# Mutational analysis of a nanobody designed against ClpS

The target was the ATP-dependent Clp protease adapter protein ClpS from Corynebacterium efficiens.

Target sequence: MCSSPSAPTAEPDVEMDVHTVSSENLPWLCIVWDDPVNLMSYVTYVFQTVLGYSRKRANELMMQVHTEGKAVVSSGEKDKVEGDVKKLHVAGLWATMQQAG

Starting nanobody, numbered sequentially along the chain: QVQLQESGGGLVQPGSSLRLSCAASGFTFSNYFMHWVRQAPGKGPEWVSSITPRGRVTNYATSVKGRFSISRDNPSKTLYLQMNSLRPEDSAVYYCAAESPYSLDISSGDYDYRGQGTQVTVSS

A model of the two together, with the target as the first chain:
């Protein structure tokens, strides 16, 4: 009688790079806030056209703004996120940036 | 002209509660993030809490989370800070501050408007 081998074992180990815990290495976040003026469909449109999301993903982010009062809509290097925030301001949305952490 | 006027500070014993108020005028209060910032003698300013223009999202410094509660009443243009379980290390001048939702970096501490402050002293 052959016995089956054990199920495959380990999930890949995930190691944090402890020497990168400096806050300067953390990504910046672009946050859109719920505002009293803009329609939900307009916000979805802006996320598609300004940030390049699919309609489905843009709608998910818009729903998060609507239900949670805010959503992180992009992240990355400071200059990239700063550009995203400024484009969202031109579109009339309430948006800010902060470093993760 | 813009005014932010804090009140409600005082001398209290540890474990006491206080409620600070900040009366705002001269700007569209309901369009601004509002913040509480405190400064103890010999220290730099310390961010305490923030609330979004519509009051839907609040955030707190770790040192005060669970003890302090920020709120706002947009019709009366008033910001509040409920401070419970006060400790000697909470002693400071408390300022309210306002920041535009079109600010770039809301974590920078670069507020558009700031009040004159109200003294809170917690001692036995």
């Amino acid at each position: 009688m052959c016995s089956s081998p054990s199920a495959p074992t380990a999930e890949p180990d995930v190691e944090m790079d402890v020497h990168t815990v400096s806050s300067e290495n953390l990504p910046w976040l672009c946050i859109v806030w719920d505002d009293p003026v803009n329609l939900m469909s307009y916000v979805t449109y802006v996320f598609q056209t300004v940030l390049g999301y699919s309609r489905k993903r843009a709608n998910e982010l818009m729903m998060q703004v609507h239900t949670e009062g805010k959503a992180v809509v992009s992240s990355g290097e400071k200059d990239k996120v700063e550009g995203d925030v400024k484009k969202l301001h031109v579109a009339g949305l309430w948006a800010t940036m902060q470093q993760a952490g | 002209q813009v005014q932010l006027q804090e009140s409600g500070g005082g001398l209290v014993q540890p474990g006491s509660s206080l409620r600070l108020s900040c009366a705002a005028s001269g700007f569209t209060f309901s369009n601004y993030f509002m913040h509480w910032v405190r400064q103890a003698p010999g220290k730099g300013p310390e961010w305490v809490s923030s609330i979004t223009p519509r009051g839907r999202v609040t955030n707190y410094a770790t040192s005060v989370k669970g003890r302090f509660s920020i709120s706002r009443d947009n019709p009366s243009k008033t910001l509040y800070l409920q401070m419970n379980s006060l400790r000697p290390e909470d002693s400071a001048v408390y300022y309210c501050a306002a920041e535009s939702p079109y600010s770039l970096d809301i974590s920078s501490g670069d507020y558009d408007y700031r009040g004159q402050g109200t003294q809170v002293t917690v001692s036995s």

All structures and outcomes below were computed, and none was confirmed by experiment.

## 1. Positions 103, 104, 105 and 107

The first mutant carried alanine in place of Ser103, isoleucine in place of Leu104, glutamate in place of Asp105 and tyrosine in place of Ser107, all in CDR3. In its parent, the starting nanobody, Leu104 lay against target Glu82, Val85, Lys86 and Met97, and Asp105 against target Trp28. Ser103 grazed target His89, Ala95 and Thr96, and Ser107 grazed target Gln98.

Together, these mutations within the binding region were predicted to favor binding strongly, and the mutant became the parent. The nanobody shifted, bringing Tyr107 and Ile106 against target Gln98 and parting its Phe33 from target Thr96. Ile104 lost target Val85 but kept the backbone hydrogen bond with Met97, while positions 103 and 105 retained their partners. The added packing may have helped, although no single mutation could be credited.

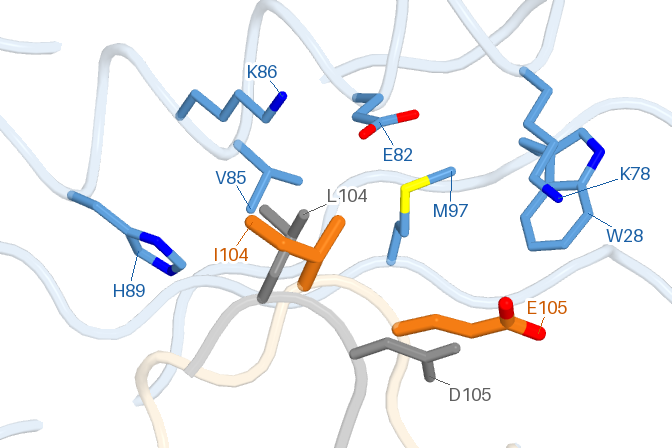
Isoleucine in place of Leu104 and glutamate in place of Asp105, with old side chains gray, new ones orange and target residues, including Trp28, Lys86 and Met97, blue. These views use one predicted model apiece and draw its polar contacts as dashes; only those that persist from model to model count as bonds in the text.

## 2. Position 52

Alanine was put in place of Thr52, a CDR2 residue resting on target Trp33.

Much weaker binding was computed, and the parent was retained. No reliable complex emerged, so the cause was unclear; this particular parent may have depended on threonine's extra bulk or hydroxyl group.

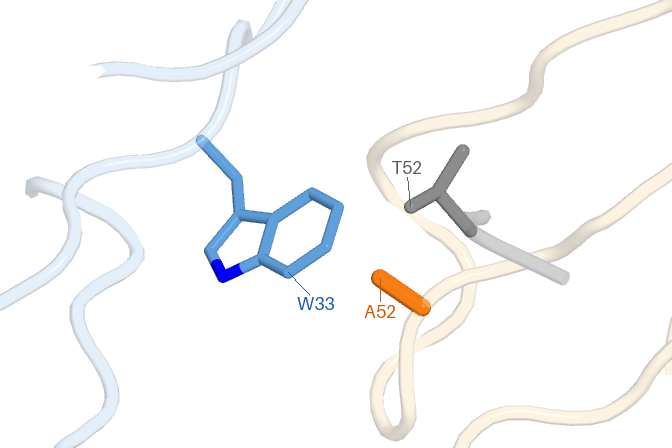
Alanine in place of Thr52, beside target Trp33.

## 3. Position 104

This mutant had aspartate in place of Ile104, which touched target Glu82, Lys86 and Met97.

The prediction classed it as sharply affinity-lowering, and it was set aside. Its position on ClpS was uncertain. A short, charged side chain probably could not replace isoleucine's nonpolar packing, and target Glu82 may have repelled it.

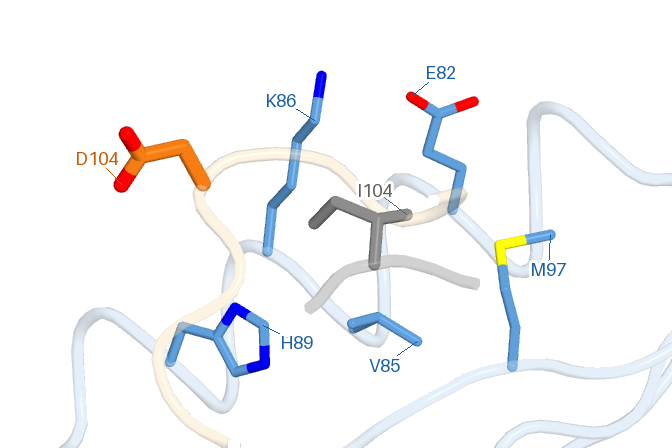
Aspartate in place of Ile104, overlaid on the parent's pose near target Glu82, Lys86 and Met97.

## 4. Positions 31, 104, 105 and 107

Aspartate was introduced in place of each of Asn31, Ile104 and Glu105, with serine in place of Tyr107. On the target, these residues had touched Trp94, the patch around Met97, Trp28 and Gln98, respectively.

The mutant was expected to bind far less tightly than the parent, which was kept. It gave no dependable binding geometry. Asp104, already damaging alone, may have been sufficient cause.

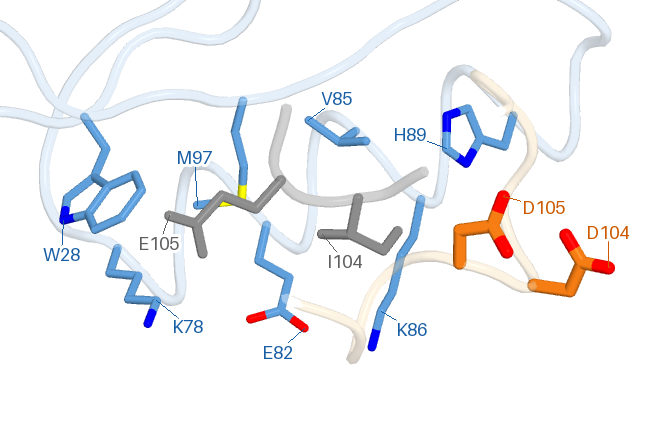
Aspartates in place of Ile104 and Glu105, overlaid on the parent's pose near target Trp28, Glu82 and Met97.

## 5. Position 99

Threonine was put in place of Glu99, a CDR3 residue with no persistent target contact.

According to the model, this mutation probably enhanced recognition of ClpS, and the mutant became the parent. Thr99 made no lasting contact either. Binder Pro101 and Ile106 lost their backbone hydrogen bonds with target Ala95 and Met97, respectively, and Ile104 lost touch with target Glu82. The contacts therefore did not explain the gain.

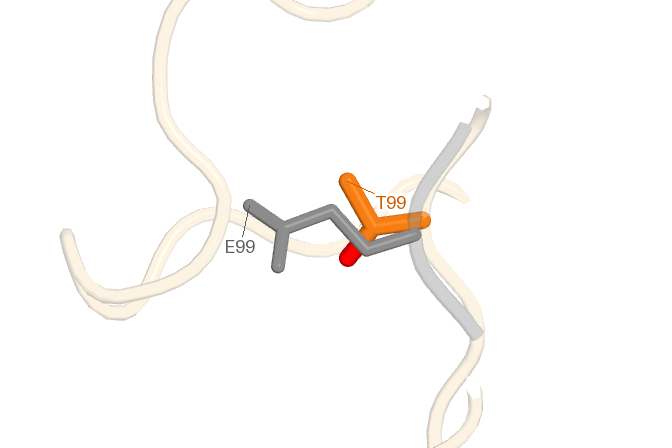
Threonine in place of Glu99, with no target residue near enough to be drawn.

## 6. Position 53

This mutant carried isoleucine in place of Pro53, which sat against target Trp94.

Relative to the parent, the mutation seemed in the prediction to disfavor complex formation strongly, and it was dropped. Ile53 still met Trp94, binder Arg54 gained a hydrogen bond to the backbone of target Asp35, and binder Arg56 gained packing against target Asp34. However, binder Asn31 left Trp94, and Tyr102 lost its backbone hydrogen bond to target His89. Proline's rigid ring may have held CDR2 in a shape that let the other loops seat properly.

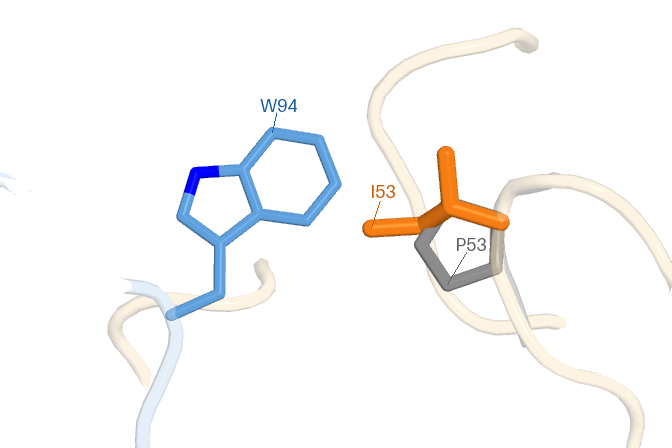
Isoleucine in place of Pro53 beside target Trp94, with the parent overlaid on the mutant's pose.

## 7. Positions 54, 101, 103 and 107

The mutations were histidine in place of Arg54, phenylalanine in place of Pro101, and leucine in place of both Ala103 and Tyr107. Arg54 had lain along target Asp34, Asp35 and Pro36, forming a salt bridge with Asp34. Pro101 had touched target Trp94, Ala103 had skimmed target His89, Ala95 and Thr96, and Tyr107 had met target Gln98.

These binding-region mutations were predicted to disfavor binding heavily, so the parent stood. The mutant could not be placed with confidence. Larger side chains at 101 and 103 may have crowded the interface, but their effects were not isolated.

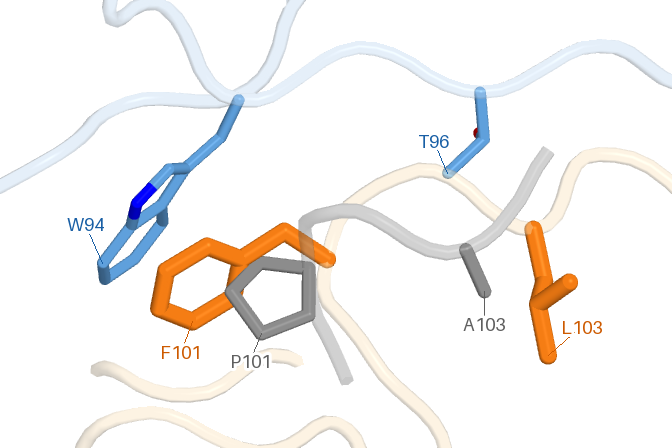
Phenylalanine in place of Pro101 and leucine in place of Ala103, overlaid on the parent's pose near target Trp94 and Thr96.

## 8. Position 105

Tryptophan was put in place of Glu105, which leaned on target Trp28.

The computed result was much weaker binding, and the mutation was discarded. Trp105 kept the Trp28 contact and also reached target Lys78 and Met97, while binder Phe33 regained target Thr96. These added contacts did not explain the loss, although a bulky ring may have suited the site less well than a flexible acid near Lys78.

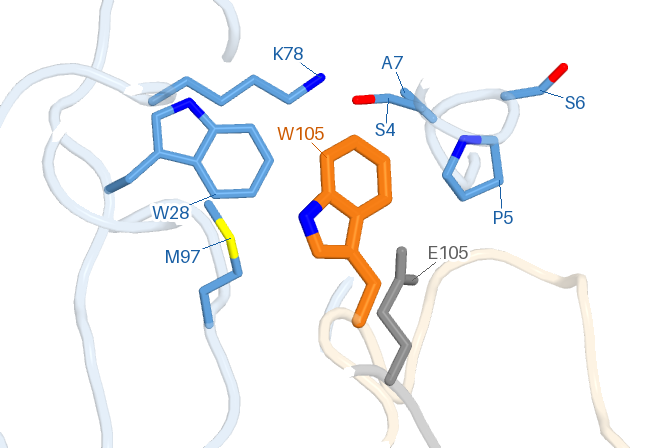
Tryptophan in place of Glu105, among target residues including Trp28, Lys78 and Met97.

## 9. Position 52

Alanine was again put in place of Thr52, which still touched target Trp33, this time in the parent carrying Thr99.

The mutant was rated affinity-enhancing in the prediction and became the parent. Ala52 maintained the contact with target Trp33, and binder Phe33 recovered target Thr96, perhaps because the smaller residue allowed a closer fit. Mutants 2 and 9 differed only at position 99, suggesting that the effect of alanine depended on a residue in another loop.

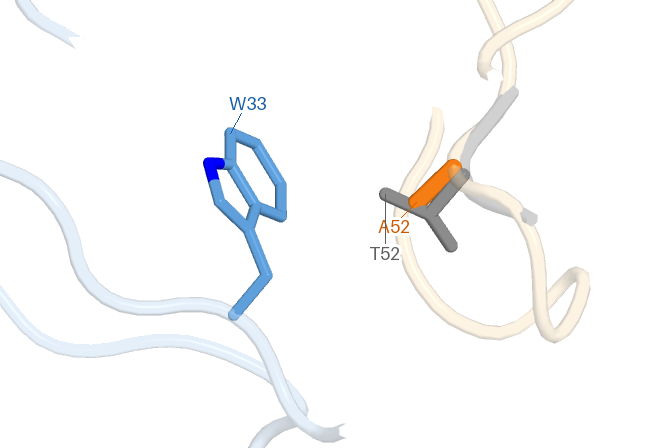
Alanine in place of Thr52, next to target Trp33.

## 10. Positions 31, 56, 102 and 104

This mutant combined serine in place of Asn31, leucine in place of Arg56, valine in place of Tyr102 and threonine in place of Ile104. On the target, Asn31 had touched Trp94, Tyr102 had touched His89 and Trp94, and Ile104 had touched Lys86 and Met97. Arg56 had bonded to target Asp34, His66 and Thr67.

It was expected to bind much less tightly than the parent and was not kept. No trustworthy arrangement was found. Losing a positive charge, an aromatic ring and nonpolar surface together probably weakened several parts of the interface.

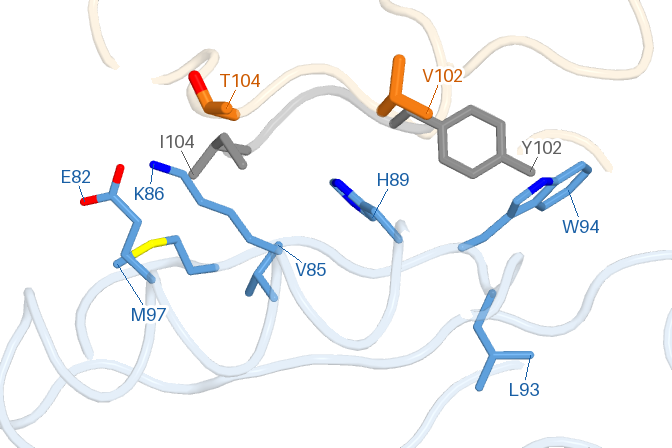
Threonine in place of Ile104 and valine in place of Tyr102, overlaid on the parent's pose near target His89, Trp94 and Met97.

## 11. Position 56

Lysine was put in place of Arg56, which formed a salt bridge with target Asp34 and hydrogen bonds to the backbone of target His66 and Thr67.

In the model, this probably left recognition intact, and the parent was unchanged. Lys56 kept the Asp34 and His66 interactions, lost the Thr67 bond and touched target Gly69, while binder Arg54 parted from target Asp35. Either long, positive side chain appeared adequate.

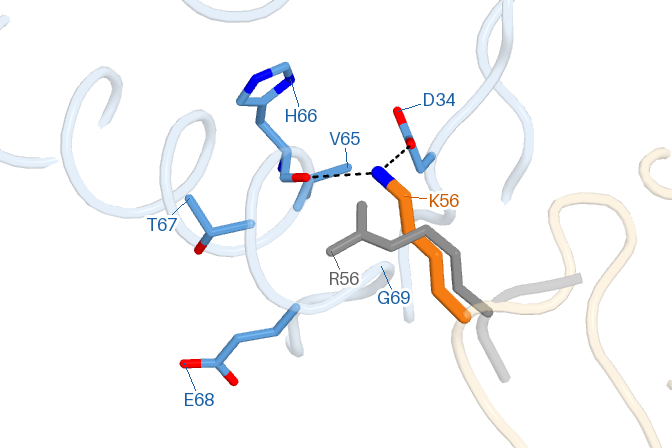
Lysine in place of Arg56, near target Asp34, His66, Thr67 and Gly69.

## 12. Positions 31, 104, 107 and 108

The mutations were aspartate in place of both Asn31 and Ile104, serine in place of Tyr107 and glycine in place of Ser108. The first three residues had between them contacted target Trp94, Lys86, Met97 and Gln98; Ser108 had no regular partner.

The combination was predicted to be severely affinity-lowering and was abandoned. As with the other Asp104 mutants, no convincing complex formed, again suggesting that an acid did not suit this position.

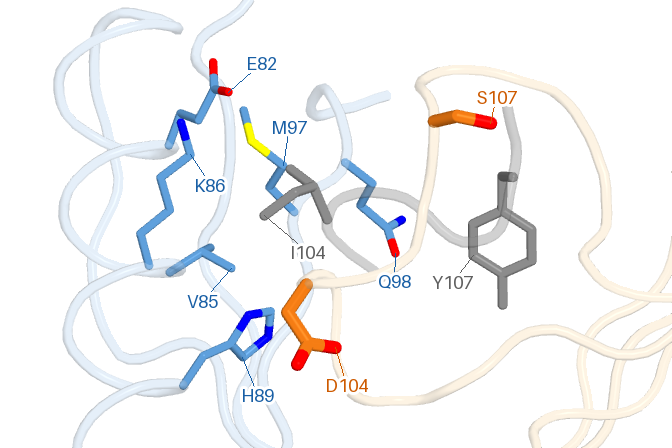
Aspartate in place of Ile104 and serine in place of Tyr107, overlaid on the parent's pose near target Lys86, Met97 and Gln98.

## 13. Position 54

Asparagine was put in place of Arg54, which covered target Asp34 to Pro36 and paired with the charge of Asp34.

This mutation within the binding region had a roughly neutral influence on predicted binding, and the parent was retained. Asn54 only brushed Asp34, and binder Phe33 lost target Thr96. The salt bridge seemed dispensable, possibly because binder Arg56 also engaged Asp34.

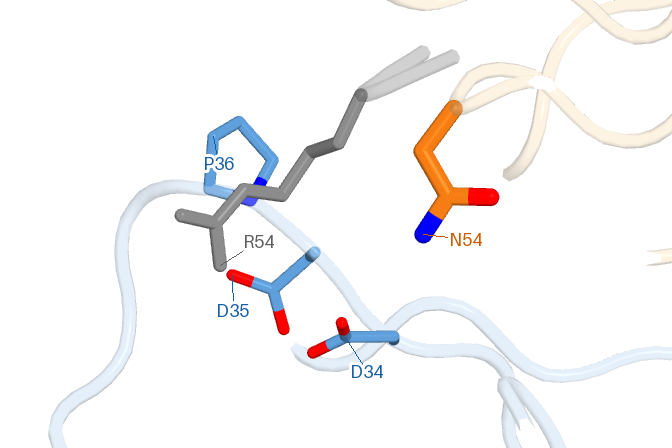
Asparagine in place of Arg54, beside target Asp34, Asp35 and Pro36.

## 14. Position 53

This mutant had lysine in place of Pro53, the CDR2 neighbor of target Trp94.

Far weaker binding was computed, so proline stayed. The mutant had no well-defined placement. Like isoleucine, lysine removed the ring's backbone constraint, which may have mattered more than the chemistry of the replacement.

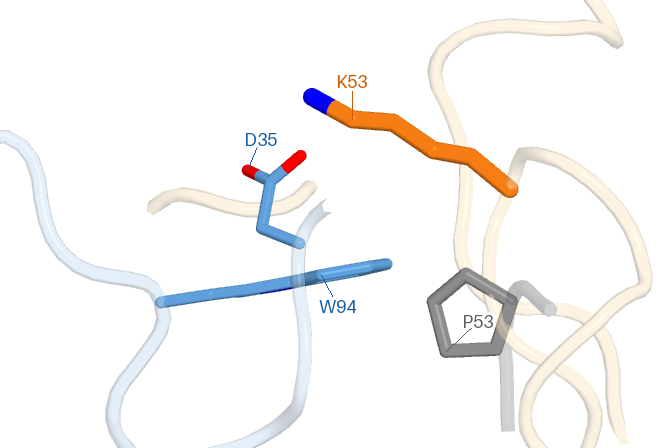
Lysine in place of Pro53, near target Asp35 and Trp94.

## 15. Positions 33, 53, 56 and 57

The nanobody received tryptophan in place of Phe33, alanine in place of Pro53, and asparagine in place of both Arg56 and Val57. Phe33 had touched target Trp33 and Thr96, and Pro53 target Trp94. Arg56 had bonded to target Asp34, His66 and Thr67, while Val57 had met target Trp33, Gly69 and Lys70.

The prediction marked this mutant as strongly affinity-lowering, and the parent remained. Its contacts could not be assigned reliably. Loss of Pro53 was a plausible contributor, though any of the mutations could have shared the blame.

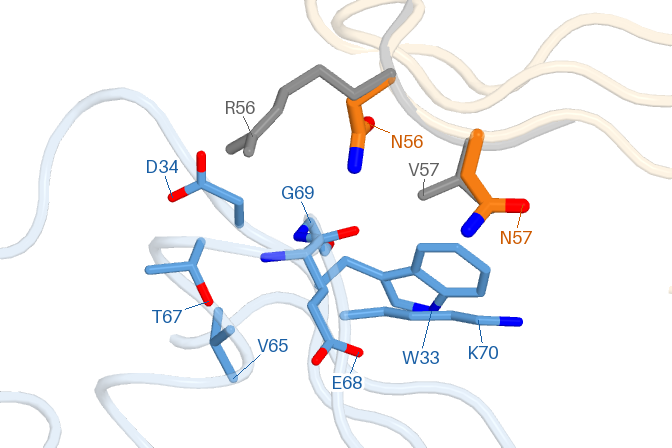
Asparagines in place of Arg56 and Val57, overlaid on the parent's pose near target Trp33, Asp34 and Lys70.

## 16. Positions 33, 53, 101 and 102

This mutant carried tyrosine in place of Phe33, isoleucine in place of both Pro53 and Pro101, and alanine in place of Tyr102. Phe33 had rested on target Trp33 and Thr96. The other three had bordered target Trp94, with Tyr102 also reaching target His89.

It was expected to bind far less tightly than the parent and was rejected. No credible binding mode was obtained, probably because much of the surface around Trp94 had been altered at once.

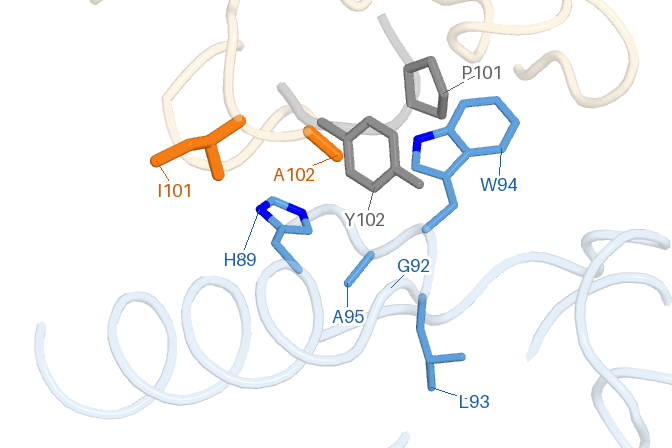
Alanine in place of Tyr102 and isoleucine in place of Pro101, near target His89, Trp94 and Ala95.

## What the predictions favored

The best design was mutant 9, which carried Ala52, Thr99, Ala103, Ile104, Glu105 and Tyr107. Its interface was modelled with confidence, and its predicted binding was far better than that of the starting nanobody.

Final sequence: QVQLQESGGGLVQPGSSLRLSCAASGFTFSNYFMHWVRQAPGKGPEWVSSIAPRGRVTNYATSVKGRFSISRDNPSKTLYLQMNSLRPEDSAVYYCAATSPYAIEIYSGDYDYRGQGTQVTVSS

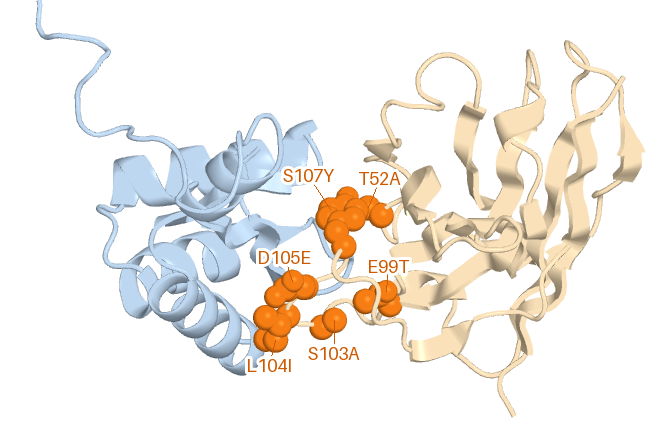
The final complex, with ClpS pale blue, the nanobody pale orange and side chains that differ from the start shown as orange spheres.

The predictions favored a binder that covered two target tryptophans. Binder Asn31, Pro53, Pro101 and Tyr102 gathered around target Trp94, while binder Phe33, Ala52, Val57 and Ile106 presented nonpolar surface to target Trp33. Elsewhere, the favored designs had an aliphatic residue at 104 against target Lys86 and Met97, and arginine or lysine at 56 facing target Asp34. Glu105 and Tyr107 reached target Trp28 and Gln98, although their benefit was seen only within a group of mutations. Position 54 tolerated asparagine, and alanine at 52 was favored only alongside threonine at 99.

The changes that the predictions most clearly argued against were replacing Pro53, placing aspartate at 104 and introducing tryptophan at 105, even though that tryptophan touched more of the target.